The target is a DUF4286 domain-containing protein from Flammeovirga.

Target sequence: MIIYNISFHVDDEVLSTWKEWMKTYFIPEVTNTKCFKSHKLMKLLSEKAEATGSNFALMLDVESLSNADRFMRQHEQSLHIQLKQKFGEKVSQFRSVLREETI

Starting binder, a nanobody numbered sequentially along its chain: QVQLQESGGGLVQAGGSLRLSCAASGYTSSIDTTGWYRQAPGKEREFVAAIGSRGETYYADSVKGRFTISRDNAKNTVYLQMNSLKPEDTAVYYCAADLNTWSYTTYWGQGTQVTVSS

The two are predicted to dock like this:
Amino acid sequence: MIIYNISFHVDDEVLSTWKEWMKTYFIPEVTNTKCFKSHKLMKLLSEKAEATGSNFALMLDVESLSNADRFMRQHEQSLHIQLKQKFGEKVSQFRSVLREETI
Amino acid sequence: QVQLQESGGGLVQAGGSLRLSCAASGYTSSIDTTGWYRQAPGKEREFVAAIGSRGETYYADSVKGRFTISRDNAKNTVYLQMNSLKPEDTAVYYCAADLNTWSYTTYWGQGTQVTVSS
Repeated sequence: MIIYNISFHVDDEVLSTWKEWMKTYFIPEVTNTKCFKSHKLMKLLSEKAEATGSNFALMLDVESLSNADRFMRQHEQSLHIQLKQKFGEKVSQFRSVLREETI
Repeated sequence: QVQLQESGGGLVQAGGSLRLSCAASGYTSSIDTTGWYRQAPGKEREFVAAIGSRGETYYADSVKGRFTISRDNAKNTVYLQMNSLKPEDTAVYYCAADLNTWSYTTYWGQGTQVTVSS
């Protein structure tokens, strides 16, 4: 199983707006690319007292590395720029691609 | 690391034009997009325009039709041609490069002042 993970750090002042934008725009746009089988939005739980903002992971189940590559080449740049247009520096993102490891 | 140096800012009358330049140096092969942001006094920094490594262009609605972003790959330089300037365009303009890396790291220039007088 291969997971395309997009992580977000979201400042408190934009959290509600970001959640709505994820629901109504970003996730629909990602799923409409047909690059992924399913998605799950996860919140990172933290105990650090000094921590600000909230961290999330959008875990996208990808059928193949070629679908992940197509998403990166054709769609990701536009989506990243739109995040920057809407939220500026109050939301940052990070990505990783993960393969299930058999032990 | 990526270093960015802006130039071409200045004072111009409304209706005038300026061309901003952003010269990139360092590990520039990992740049996904290079773009321009602006910050007026007391306001948050806002997106203006960006150009992708394959030539895709992106513009804020407020500048469409007036500003044109372009790139000279031989010089690692991105240009912002600003036409039909308005007093509302007065800001510090920052060049920014977003890397195509796992962290989406953004490198910023030091900024160049654009002042549009009425």

Every structure and binding effect here is a computer prediction, not a measurement.

## T33V/D98Y/N100Q

In the binder, T33 of CDR1 rests against target Q77 and I81. In CDR3, D98 grazes target H80, I81 and K84, and N100 hydrogen-bonds to target R95. Does T33V/D98Y/N100Q show enhanced predicted affinity over the starting design?

No, diminished. The mutant cannot be placed reliably on the target, and no single change can be blamed.

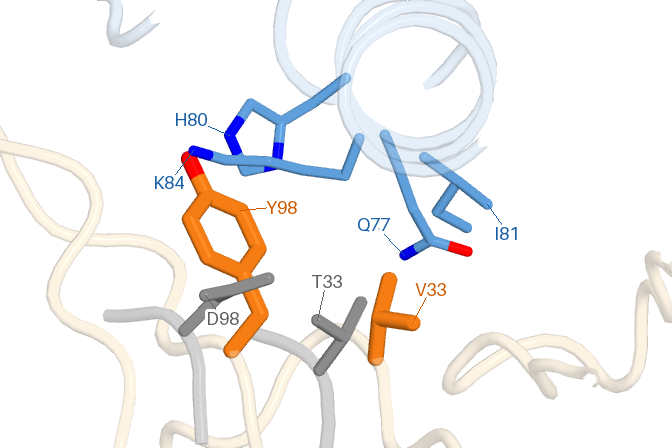
T33V and D98Y beside target Q77, H80, I81 and K84, with old side chains gray, new ones orange and target residues blue. In every panel, a dashed line is a polar contact in that particular model; the text counts only contacts that most of the models share.

## G52L/S53H/W102M

G52 and S53 in CDR2 skim target Q77, while W102 in CDR3 lies along target F94 to V97 and pairs backbones with R95. What happens to binding when the binder carries G52L/S53H/W102M?

Predicted binding deteriorates, and no convincing complex forms. Bulkier CDR2 side chains might crowd target Q77, but the changes cannot be separated.

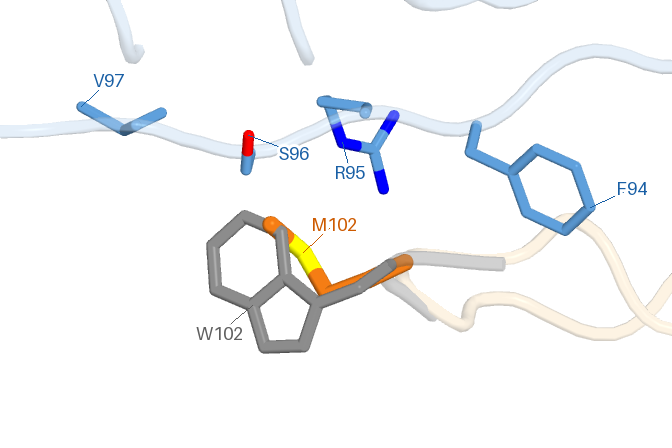
W102M near target F94, R95, S96 and V97.

## Y58N/N100L/T101S

Y58 in CDR2 hydrogen-bonds to target Q77 and lies against Q77, S78 and I81. N100 bonds to target R95, which T101 only brushes. Does Y58N/N100L/T101S favour binding or disfavour it?

The prediction strongly favours it, and this mutant becomes the current lead. N58 meets target I81 and Q85, L100 nestles against target E76 and H80 while pairing backbones with R95, and S101 stays peripheral. Binder D32 gains a salt bridge to target R95, and T33 a hydrogen bond to target H80. The interface seems to resettle, so the changes share the credit.

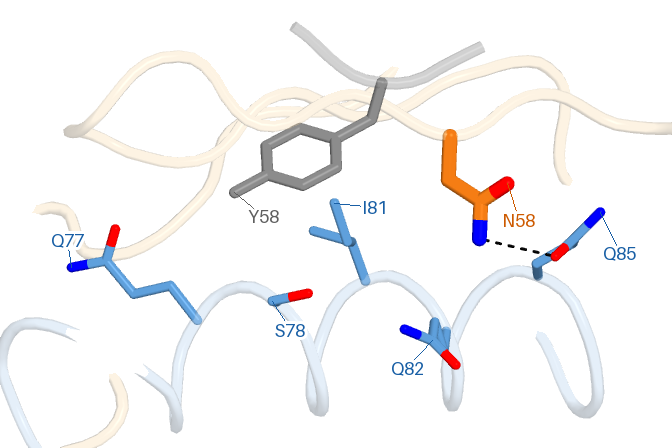
Y58N near target Q77, S78, I81, Q82 and Q85.

## D32H/R54T/Y104V

D32 in CDR1 bonds to target Q77 and R95, and R54 in CDR2 to the backbone of target R73 and Q74. Y104 in CDR3 spans target strand residues S7 to H9 and S92 to F94. True or false: D32H/R54T/Y104V would cost the binder some of its binding.

True, the predicted loss is large, with no dependable binding position left. Removing a charge pair, a long hydrogen-bond donor and an aromatic ring together may be too much.

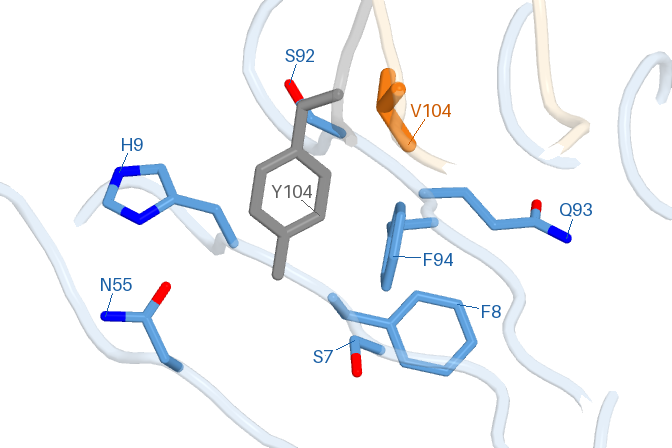
Y104V near target S7 to H9 and S92 to F94.

## L100Y

L100 sits against target E76 and H80, its backbone bonded to R95. Is the L100Y mutant going to bind the target worse?

Yes, it is expected to bind much worse, and its placement becomes uncertain. Tyrosine is probably too large for this spot between the target's helix and strand.

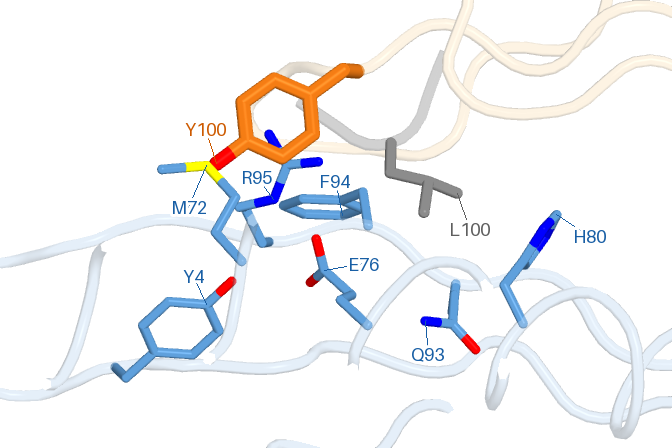
L100Y overlaid on the earlier design's pose, near target E76, H80, Q93 and R95.

## D98Y

D98 leans on target H80. What happens to affinity when D98Y is introduced into the binder on its own?

Predicted affinity falls sharply, and no credible complex emerges. Either the ring's bulk or the missing negative charge could be responsible.

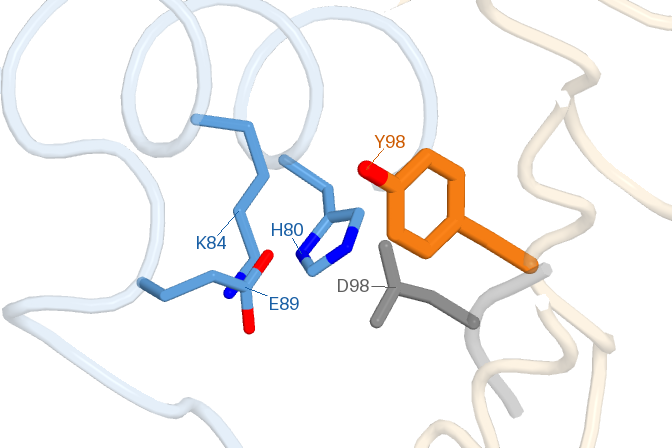
D98Y near target H80, K84 and E89.

## N58D/Y59S/Y104L

N58 touches target I81 and Q85, the backbone of neighbouring Y59 bonds to Q85, and Y104 covers the target's strands. Does N58D/Y59S/Y104L show enhanced predicted affinity over the current lead?

No, greatly diminished. D58 keeps only target Q85, which S59 hardly reaches. L104 holds target S92 to F94 but loses S7 to H9. Leucine's shorter reach and missing hydroxyl plausibly contribute, though the CDR2 changes may too.

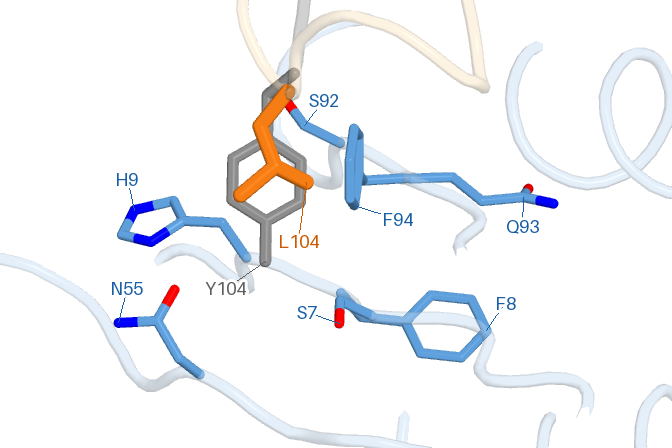
Y104L near target S7 to H9 and S92 to F94.

## D98N

D98 rests on target H80, and asparagine offers nearly the same shape without the charge. What happens to binding when the binder carries D98N?

Predicted binding deteriorates badly, and the mutant finds no reliable seat. Bulk alone therefore seems a poor explanation at this position. The carboxylate probably matters, perhaps because target H80 and the positive K84 are nearby.

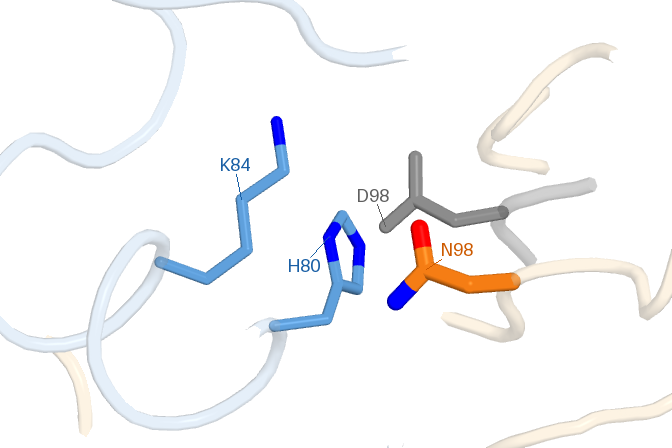
D98N near target H80 and K84.

## L100I

L100 touches target E76 and H80 and pairs backbones with R95. Does its isomer, in L100I, favour binding or disfavour it?

It disfavours it in the prediction. I100 keeps those contacts and adds target Q93. Binder R54 gains a backbone bond to target Q77, but D32 loses its hold on that residue. Branching closer to the backbone may shift the fit, although the contacts do not clearly explain the decline.

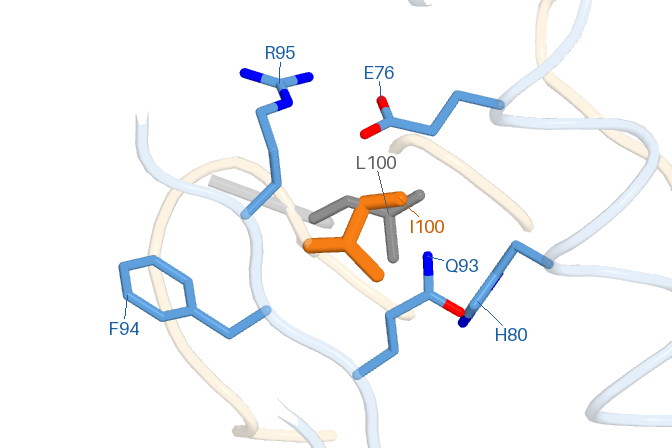
L100I near target E76, H80, Q93 and R95.

## D32L

D32 hydrogen-bonds to target Q77 and forms a salt bridge with R95, but also sits near the like-charged target E76. True or false: D32L would cost the binder some of its binding.

True, much of the predicted binding is lost, along with any clear placement. Leucine can make neither polar interaction, which apparently outweighs any relief from repulsion.

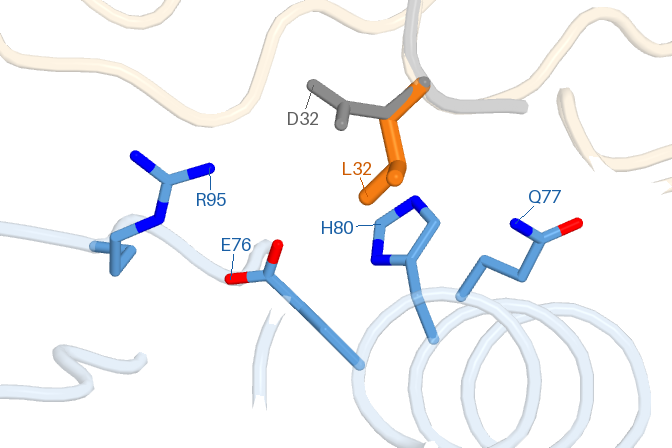
D32L near target E76, Q77, H80 and R95.

## S103P

S103 in CDR3 makes only glancing contact with target Q93 and F94. Is the S103P mutant going to bind the target worse?

No, it is predicted to bind better and becomes the current lead. P103 has no lasting target contact, while binder D32 loses a hydrogen bond to target Q77 and W102 its backbone pairing with target R95. The contacts do not explain the gain; proline may stiffen the loop in a useful shape.

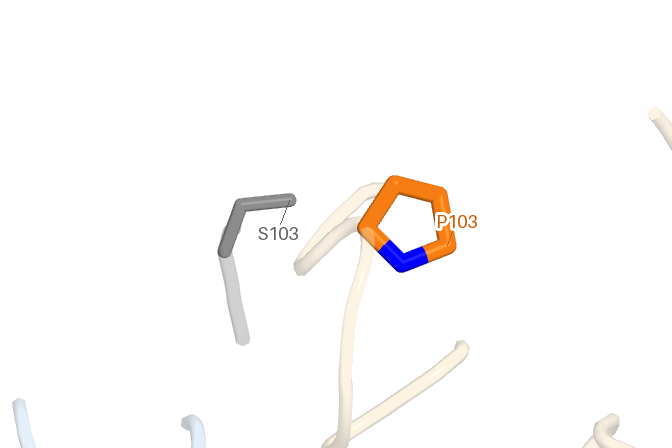
S103P, with the old binder overlaid on the new pose and no target residue close enough to draw.

## Y104P

In the current lead, Y104 lies against target F94. What happens to affinity when Y104P is introduced into the binder?

Predicted affinity falls steeply, leaving no trustworthy complex. Proline removes the aromatic side chain and constrains the backbone, and either could spoil the fit against the target's strand.

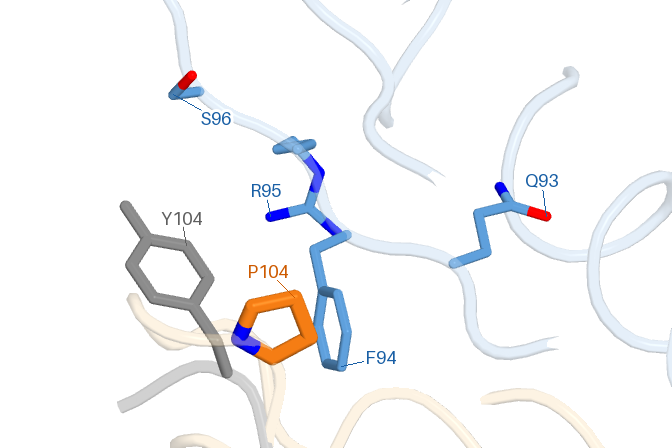
Y104P overlaid on the earlier design's pose, near target Q93 to S96.

## L100G

L100 still meets target E76 and H80 and the R95 backbone. Does L100G show enhanced predicted affinity over the current lead?

No, severely diminished, and the binder's position is unresolved. Glycine likely leaves a gap and loosens the loop. Taken with tyrosine and isoleucine, this suggests a site selective for both size and shape.

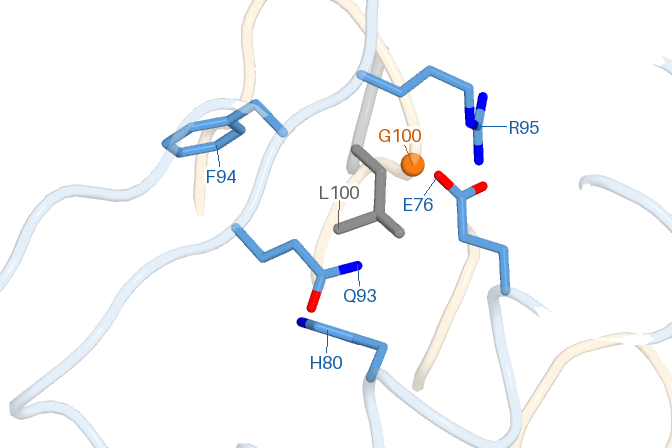
L100G overlaid on the earlier design's pose, near target E76, H80, Q93 and R95.

## S53N

S53 now hydrogen-bonds to target Q77 through both backbone and side chain. What happens to binding when the binder carries S53N?

Predicted binding stays about level, so the current lead keeps its serine. N53 retains a side-chain bond to target Q77, though not the backbone one. Either small polar residue seems adequate.

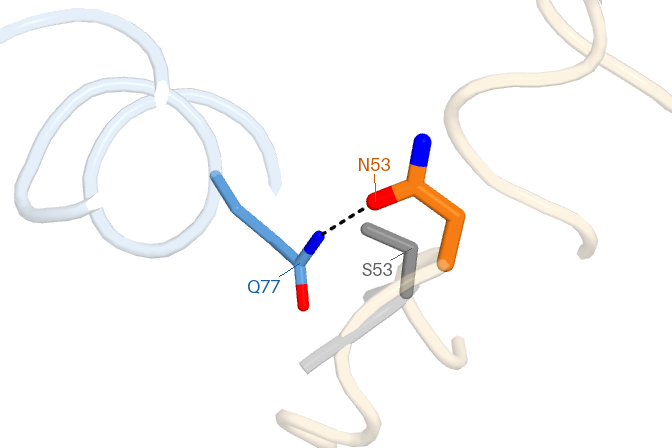
S53N beside target Q77.

## W102S

W102 no longer has any consistent contact with the target. Does W102S favour binding or disfavour it?

The prediction favours it, making this mutant the current lead. S102 just brushes target F94, P103 settles against that residue, and D32 regains contact and a hydrogen bond with target Q77. Removing an idle, bulky ring may let the loops seat more closely.

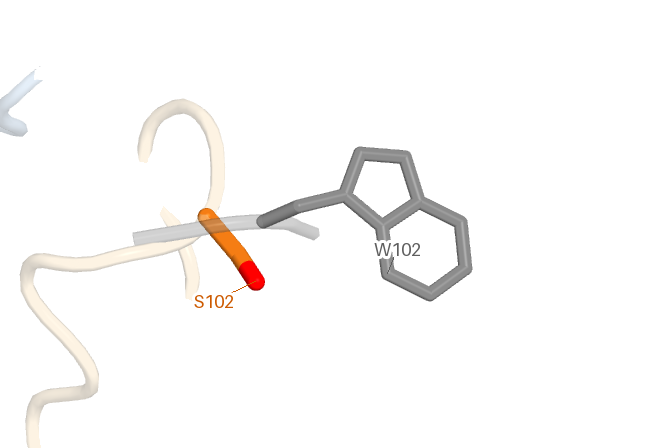
W102S, with no target residue close enough to draw.

## A50V/R54T/N58Y

In CDR2, A50 touches target I81, R54 bonds to the backbone of target Q74, and N58 meets target I81 and Q85. True or false: A50V/R54T/N58Y would cost the binder some of its binding.

True, and the predicted cost is heavy. V50 still touches target I81 and Y58 adds target Q82, but T54 loses the bond and only skims target Q77. That lost bond, or crowding around target I81, could be the cause.

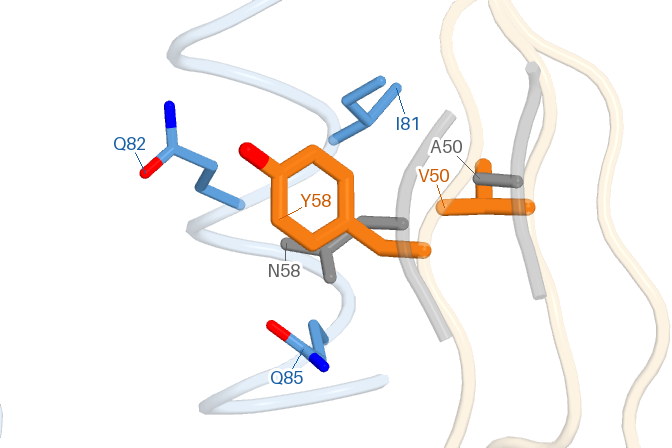
N58Y and A50V near target I81, Q82 and Q85.

## T33V/R54N/E56V

T33 lies against target Q77, H80 and I81 and hydrogen-bonds to H80. In CDR2, R54 bonds to the target Q74 backbone and E56 touches target S78. Is the T33V/R54N/E56V mutant going to bind the target worse?

No, better by prediction, and it becomes the current lead. V33 keeps the same neighbours, while binder D98 now supplies a hydrogen bond to target H80. N54 bonds to target Q77 and the R73 backbone, and V56 covers target Q77 and S78. Y104 bonds to the target F8 backbone, though D32 lets go of Q77. Compact side chains may fit this helix better, but no change is tested alone.

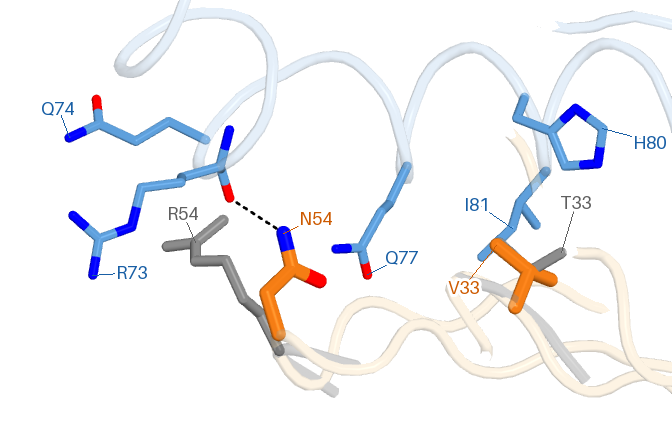
T33V and R54N near target R73, Q74, Q77, H80 and I81.

## N54H/D98T/S102N

N54 bonds to target R73 and Q77, D98 bonds to target H80, and S102 grazes target F94. What happens to affinity when N54H/D98T/S102N is introduced into the binder?

Predicted affinity falls markedly. N102 presses closer to target F94, but H54 loses the bond to target R73, T98 the bond to target H80, and D32 its salt bridge with target R95. Losing the carboxylate at 98 is a plausible contributor, given the earlier single changes there.

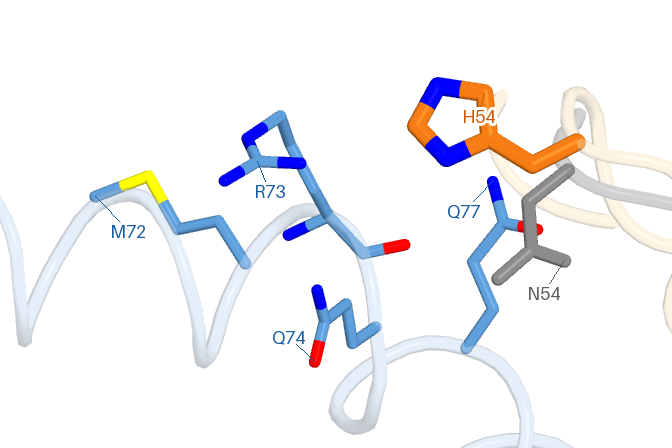
N54H near target M72, R73, Q74 and Q77.

## D32E/A50V/D98E

D32 pairs with target R95, A50 touches target I81, and D98 bonds to target H80. Does D32E/A50V/D98E show enhanced predicted affinity over the current lead?

No, greatly diminished. All of those contacts survive, and E98 even adds a salt bridge to target K84. However, binder V33 loses target Q77 and I81, and N54 loses its bond to target R73. The larger side chains may push the binder off the helix despite conserving charge.

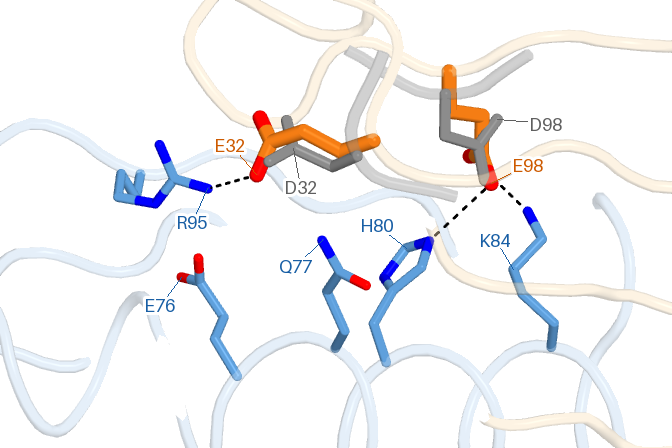
D32E and D98E near target E76, Q77, H80, K84 and R95.

## What this target wants

The best design overall carries T33V/R54N/E56V/Y58N/N100L/T101S/W102S/S103P. It is predicted to bind far better than the start, and its interface is modelled with confidence.

Final sequence: QVQLQESGGGLVQAGGSLRLSCAASGYTSSIDVTGWYRQAPGKEREFVAAIGSNGVTNYADSVKGRFTISRDNAKNTVYLQMNSLKPEDTAVYYCAADLLSSPYTTYWGQGTQVTVSS

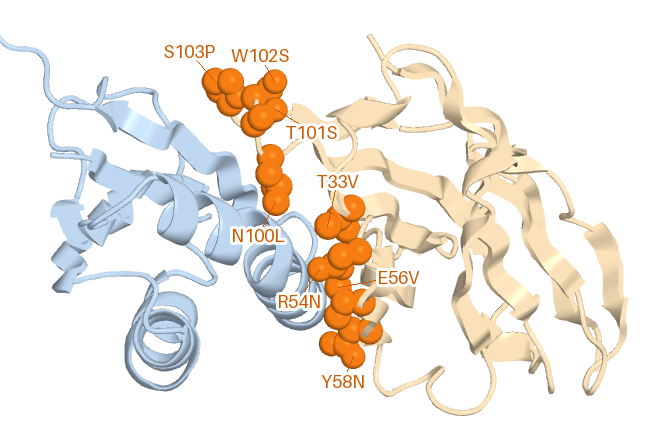
The final complex, with the target pale blue, the binder pale orange and side chains that differ from the start as orange spheres.

The predictions favour a binder that grips both the target helix from R73 to Q85 and the strand from S92 to R95. Single changes give the clearest support to aspartate at binder position 32, opposite target R95, aspartate at 98, beside target H80, and leucine at 100, against target E76 and H80. Tyrosine at 104 appears valuable for reaching across to target F8. Proline at 103 and serine at 102 each help, probably by shaping CDR3.

Along the helix, the predictions lean toward small polar residues at binder positions 53, 54 and 58 and compact nonpolar ones at 33, 50 and 56, though most of this evidence comes from combined changes. Framework residues E44 and R45 add salt bridges to target K90 and E89, but their importance is untested.

The predictions argue against neutralizing either aspartate, changing the size or branching at 100, or putting proline at 104. More tentatively, they disfavour lengthening the aspartates or adding bulk near target I81, even when the larger side chain makes new contacts.